User: Which surface does this 72-residue minibinder cover on its target, a GntR family transcriptional regulator from Micromonosporaceae?

Target, possibly one domain of the protein: MPRRMTYRQIADDIAARIATGEYPPESKIPSYSELSQLYSVSIATVQRALLVLHAKGVVYGEPGRGVYVKRHDDS

Starting binder: QEKMSKADFAELLDAVDEAEAAKKYGLVRVGPHIVSFKGKTYDLKAFLKENGLDQMPDGLKMILDQVSALQQ

Predicted starting complex, target first:
Amino acid sequence: MPRRMTYRQIADDIAARIATGEYPPESKIPSYSELSQLYSVSIATVQRALLVLHAKGVVYGEPGRGVYVKRHDDS
Amino acid sequence: QEKMSKADFAELLDAVDEAEAAKKYGLVRVGPHIVSFKGKTYDLKAFLKENGLDQMPDGLKMILDQVSALQQ
Repeated sequence: MPRRMTYRQIADDIAARIATGEYPPESKIPSYSELSQLYSVSIATVQRALLVLHAKGVVYGEPGRGVYVKRHDDS
Repeated sequence: QEKMSKADFAELLDAVDEAEAAKKYGLVRVGPHIVSFKGKTYDLKAFLKENGLDQMPDGLKMILDQVSALQQ
């Protein structure tokens, strides 16, 4: 694995995992701690990556609960 | 303060990474969680709360610090 990914690279990797179904539609994105360990980056970098995904419309937030995979229906 | 759209937020995030775009749109930090962008003032903490992303204080801080670093 690369020595350290940028937050944009992490966002792209999470988006790819969503596209392959590893994180199903309407499921909660793994915790900040889990993502921090997965990518070997700080919590701030994880949160920054998730904000990129929000801006792309790939995820949405639930007040007080976390970040969820947005359902994307082509139909 | 103005209500920020998701499209505005996406443009802000792109501008944060590019000094020329930040200058073009007048991206400036004007308060603890307040920015001026495209001639309007936005509360980014309020934006995150309205979008259910209020559990991302470190991500918000990183954005605000990046905006501060770009000010000229």

Model: It mainly covers the target helix bearing A44, Q47, R48, L50, L51, H54 and A55, along with nearby Y7, R8 and Y32. The patch mixes nonpolar side chains with hydrogen-bonding groups and positive charges. All structures and outcomes here are computed predictions, so experiments might show something different.

User: Binder loop residue Q55 makes a backbone hydrogen bond with target Y32. Would Q55D help or hurt the interaction?

Model: It is predicted to help, and this variant becomes the incumbent, the design that later changes build on. D55 both hydrogen-bonds to Y32 and rests against it, while binder K6 gains contact with target H54. The shorter side chain may fit the tyrosine more snugly.

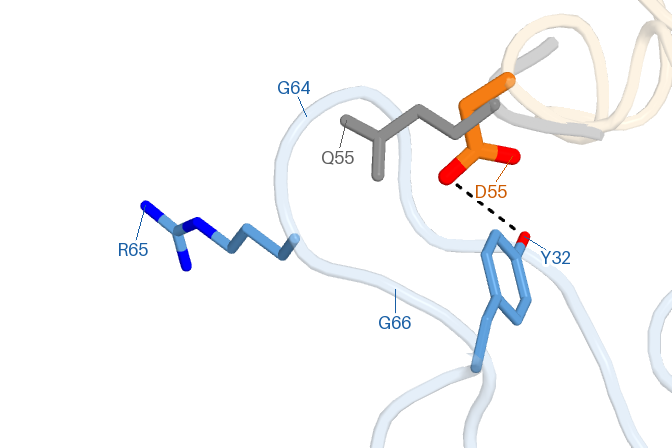
Q55D near target Y32 and R65, with the old side chain gray, the new one orange and target residues blue. The close-ups each come from a single predicted structure, whose polar contacts are dashed; the text counts only contacts that most of the models share.

User: Binder P57, in helix 4, only grazes target Q47. Does the P57T variant show enhanced affinity over the incumbent?

Model: Yes, predicted affinity is enhanced, and the change is kept. T57 is just as peripheral, but binder L53 now reaches target G61, while binder L13 loses a backbone hydrogen bond with target R8. Removing proline may let the preceding loop settle differently.

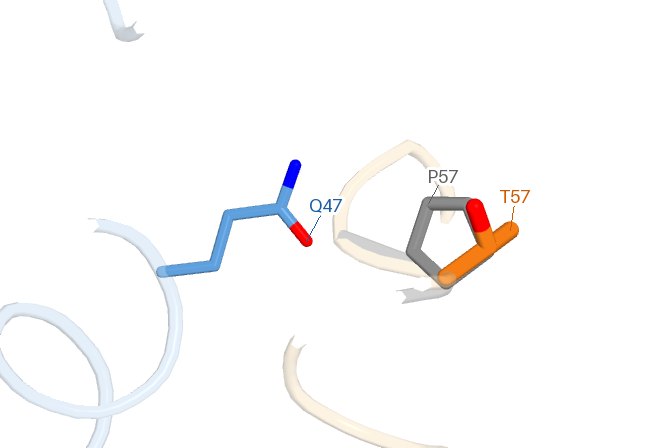
P57T beside target Q47.

User: Further along helix 4, I63 lies against target R48. Would the binder bind better or worse after I63P?

Model: Far worse, according to the prediction. P63 still meets R48, but binder Q66 loses its hydrogen bond to that arginine, and binder M62 and L53 leave target A44 and G61, respectively. Proline probably distorts the helix.

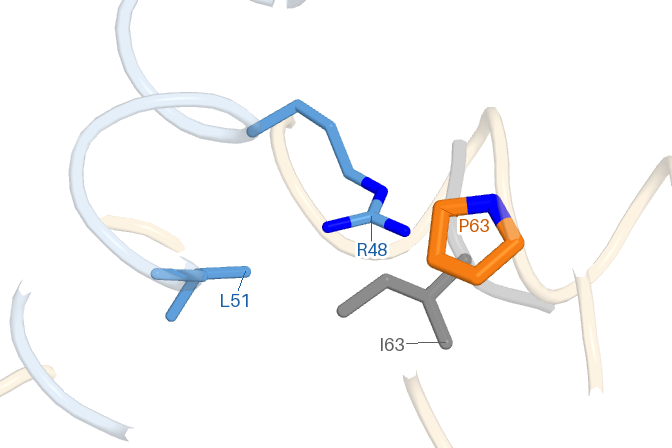
I63P with target R48 and L51.

User: Binder L13, in helix 1, skims target R8, R48, L51, V52 and A55. Verdict on L13T?

Model: Neutral in the model, so the incumbent stays. T13 contacts A55 and makes a backbone hydrogen bond with R8, gains that may just offset its smaller nonpolar surface.

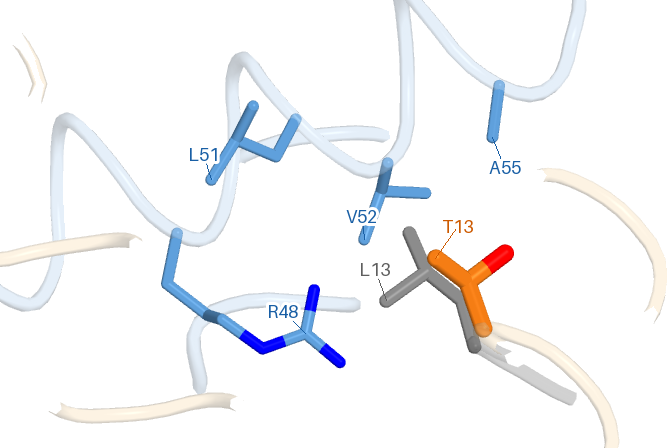
L13T among target R48, L51, V52 and A55.

User: Binder loop residue L53 sits against target H54 and G61. Is the L53A variant a poorer binder than the incumbent?

Model: Yes, it is predicted to be poorer. Alanine keeps H54 but misses G61. Although some contacts form elsewhere, binder F47 and N51 lose their hold on H54, suggesting that leucine's bulk organizes this corner.

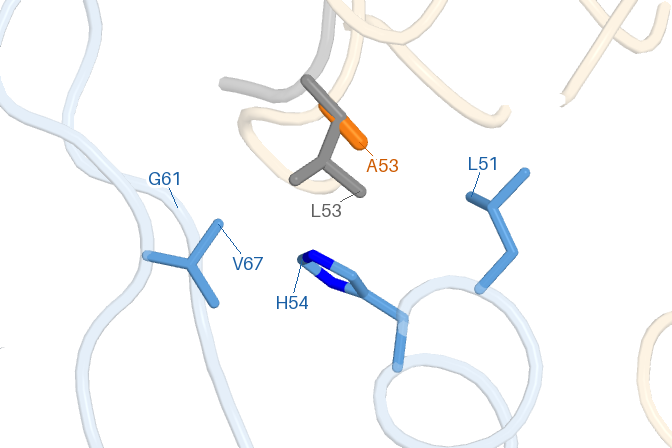
L53A with target L51, H54, G61 and V67.

User: Binder E2, in a loop, has no lasting target contact, and L13 only brushes the patch around target A55. Would E2H with L13M help or hurt?

Model: The pair is predicted to help, and both changes join the incumbent. M13 settles against A55, while H2 finds no stable partner. Flexible methionine may suit this nonpolar patch, but neither change is tried alone, so neither can take the credit.

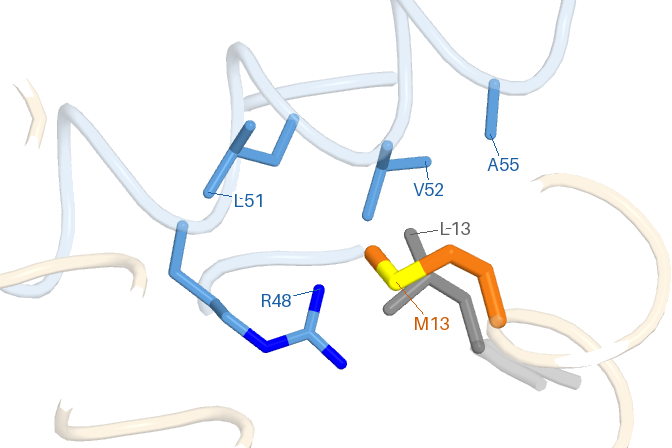
L13M among target R48, L51, V52 and A55.

User: Binder F9, in helix 1, covers target L51 and A55. Does F9R enhance affinity?

Model: No, predicted affinity is greatly diminished. R9 makes no lasting contact, binder A10 leaves A55, and binder D17 loses its salt bridge with target R8. A charged side chain seems a poor substitute for a ring on this hydrophobic surface.

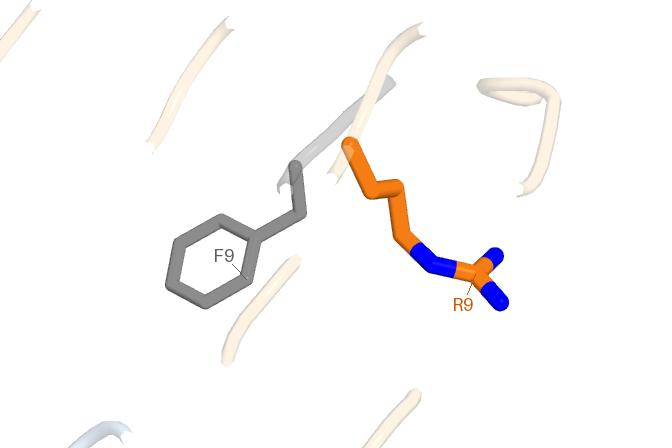
F9R, with the old binder superimposed on the new pose.

User: Binder loop residue G52 lightly touches target G61, E62 and P63, and L60 in helix 4 grazes target L51. Would binding be better or worse after G52R with L60F?

Model: Much worse, the model suggests. R52 meets P63 and F60 stays marginal, while binder F47 and L53 lose target H54 and G61, respectively. Added bulk at either position could be displacing them.

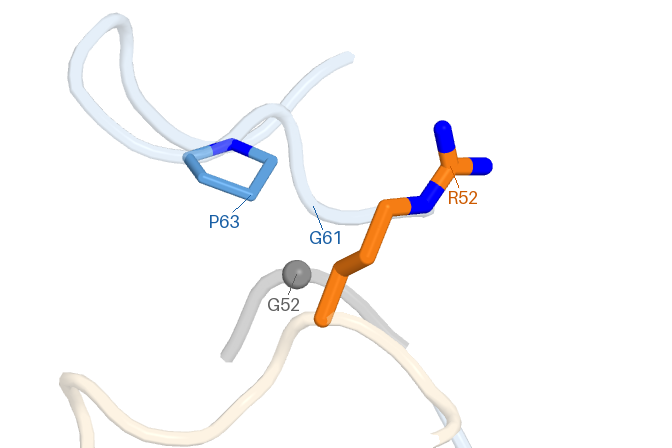
G52R beside target G61 and P63.

User: Back to binder L53, which contacts target H54 and G61. Verdict on L53K?

Model: Strongly detrimental, as predicted. The variant cannot be placed reliably on the target, so its contacts are unknown. Lysine may be costly because it puts a charge where leucine supplies nonpolar packing.

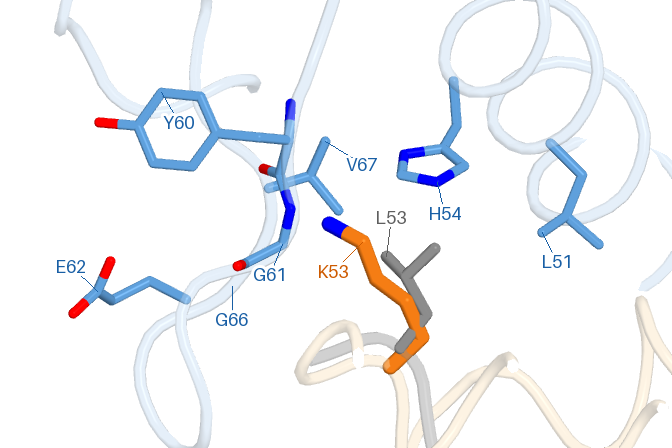
L53K superimposed on the earlier design's pose, near target L51, H54, G61 and V67.

User: Binder D58, in helix 4, touches target A44 and makes a backbone hydrogen bond with target Q47. Is the D58L variant a poorer binder?

Model: No, it is predicted to be equivalent, and D58 stays. Leucine preserves both interactions and adds target I43. The backbone bond may matter more here than the side chain does.

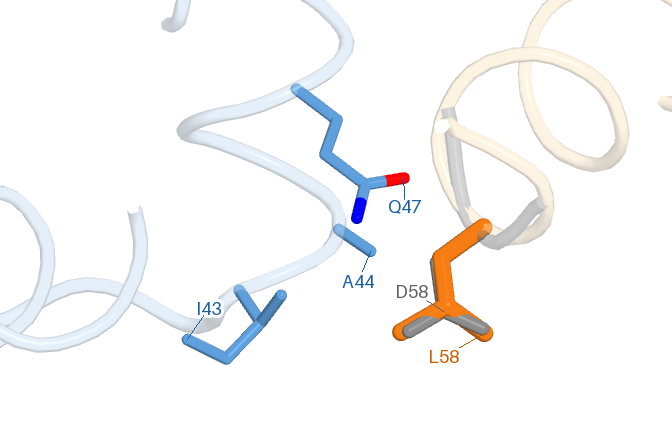
D58L with target I43, A44 and Q47.

User: Binder M62, also in helix 4, lies across target A44 and R48. Would M62Y help or hurt?

Model: It is expected to hurt. Y62 contacts and hydrogen-bonds to R48 but gives up A44. Despite gains elsewhere, including a salt bridge from binder D14 to target R8, binder F9, A10 and M13 all lose target A55. The rigid ring may tilt the binder off that patch.

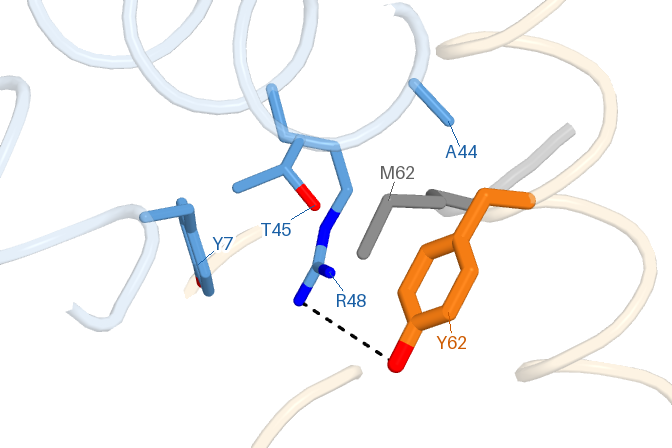
M62Y among target Y7, A44, T45 and R48.

User: In the incumbent, I63 contacts target R48 and L51, and its helix neighbour Q66 hydrogen-bonds to target Y7 and R48. Does I63E with Q66A enhance affinity?

Model: No, computed affinity is diminished. E63 forms a salt bridge with R48 but loses L51, and A66 makes neither hydrogen bond. Binder F9 and M13 also leave target A55. The charge pair apparently cannot repay the combined losses.

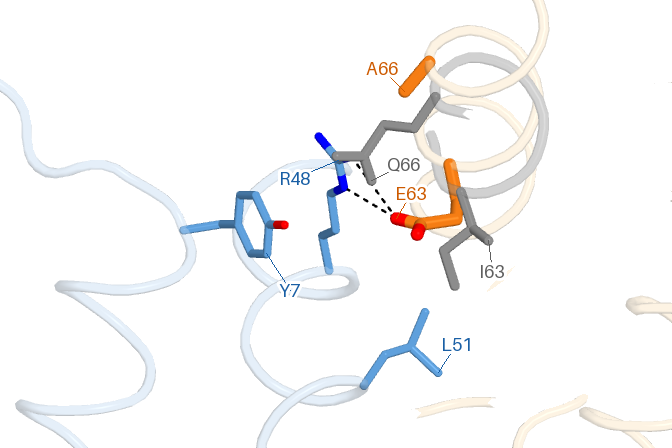
I63E and Q66A with target Y7, R48 and L51.

User: Binder L53 meets target H54 and G61, while binder D55 holds target Y32. Would binding be better or worse after L53T with D55R?

Model: Far worse in the prediction, with no dependable placement from which to read contacts. Losing leucine fits the earlier results at 53, though reversing the charge at 55 may contribute too.

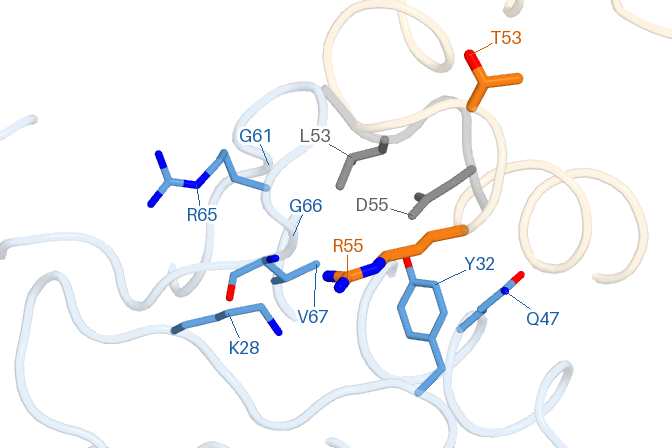
L53T and D55R superimposed on the earlier design's pose, near target K28, Y32, G61 and R65.

User: Binder G52 sits at the fringe of target G61, E62 and P63. Verdict on G52T alone?

Model: Detrimental in the model. T52 presses against those residues, yet binder L53 loses G61. Glycine's small size or backbone freedom probably helps seat the loop.

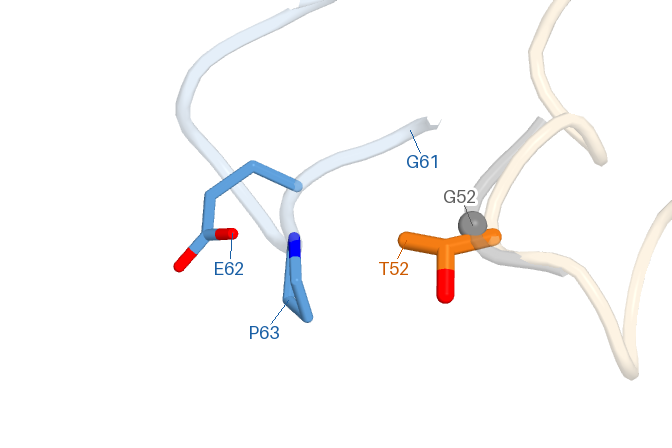
G52T beside target G61, E62 and P63.

User: Binder loop residue M56 nestles among target Y32, Q47, L50 and L51, and binder M62 spans target A44 and R48. Is the variant with M56I and M62V a poorer binder?

Model: Yes, it is expected to be poorer. I56 loses L50 and V62 loses A44, although binder T57 gains a backbone hydrogen bond with Q47. These branched side chains may lack methionine's reach, but their effects cannot be separated.

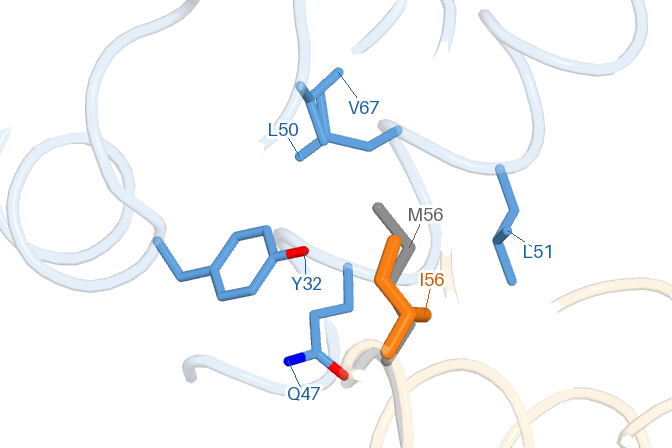
M56I among target Y32, Q47, L50 and L51.

User: Binder F47, in helix 3, leans on target H54, and binder G52 skims target G61 through P63. Would F47H with G52W help or hurt?

Model: They are predicted to hurt badly. H47 has no stable target contact, and W52 meets H54 instead. Binder A10 loses target A55, and binder Q66 its bond to target Y7. Either the bulky tryptophan or the loss of phenylalanine could be shifting the binder.

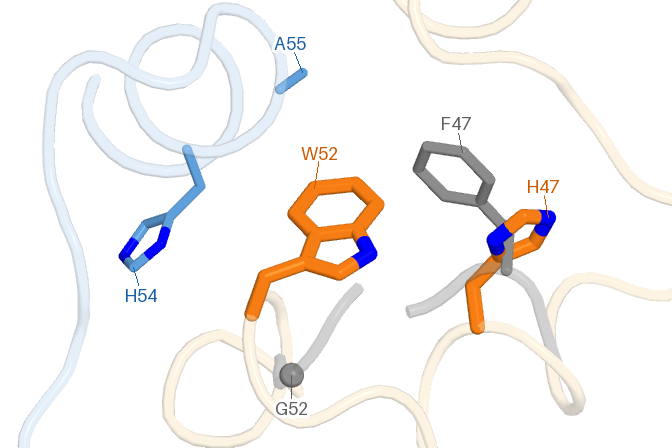
F47H and G52W near target H54 and A55, with the old binder superimposed on the new pose.

User: In binder helix 3, L48 touches target L51 and N51 touches target H54. Does L48M with N51T enhance affinity?

Model: No, modelled affinity is diminished, and the incumbent stays. Both new residues keep the same partners, so the contacts do not explain the drop.

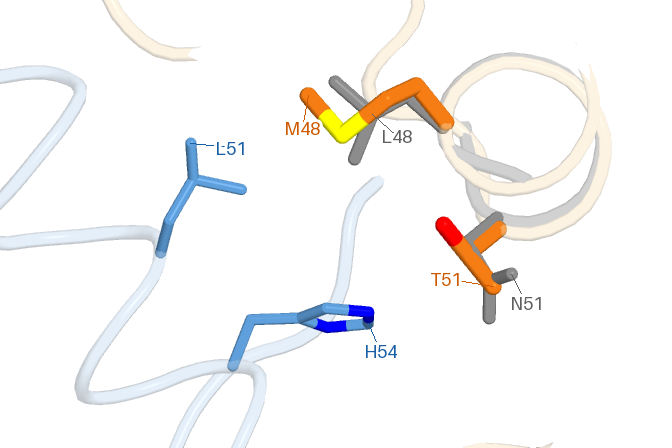
L48M and N51T with target L51 and H54.

User: Which design is best overall, and what does this target want from a binder?

Model: The best carries E2H, L13M, Q55D and P57T, and is predicted to bind far better than the start, with a confidently modelled interface.

Final binder: QHKMSKADFAELMDAVDEAEAAKKYGLVRVGPHIVSFKGKTYDLKAFLKENGLDDMTDGLKMILDQVSALQQ

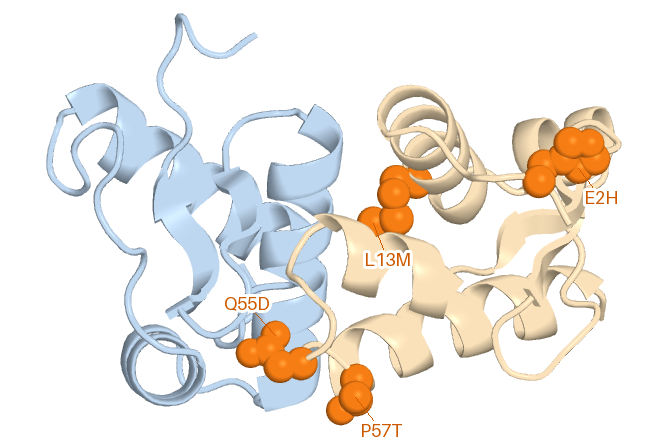
The final complex, with the target pale blue, the binder pale orange and side chains that differ from the start as orange spheres.

The predictions favor nonpolar cover for the target's L51 and A55 patch, supplied by binder F9, A10, M13, L48 and I63. In the binder loop, they favor glycine at 52, leucine at 53 against target H54 and G61, and aspartate at 55 against target Y32, with threonine over proline at nearby 57. Long, flexible methionines appear to suit binder 56 and 62, and phenylalanine 47, though 47 and 56 are changed only in pairs.

Polar contacts complete the modelled interface: binder D17 with target Y7 and R8, binder Q66 with target Y7 and R48, and backbone hydrogen bonds linking binder 58 and 59 to target Q47. Position 58 tolerates either aspartate or leucine.

The predictions disfavor positive charge at binder 9 or 53, a small residue at 53, added bulk at 52, tyrosine at 62 and proline at 63. They also caution against gaining a hydrogen bond or salt bridge at the expense of existing nonpolar packing.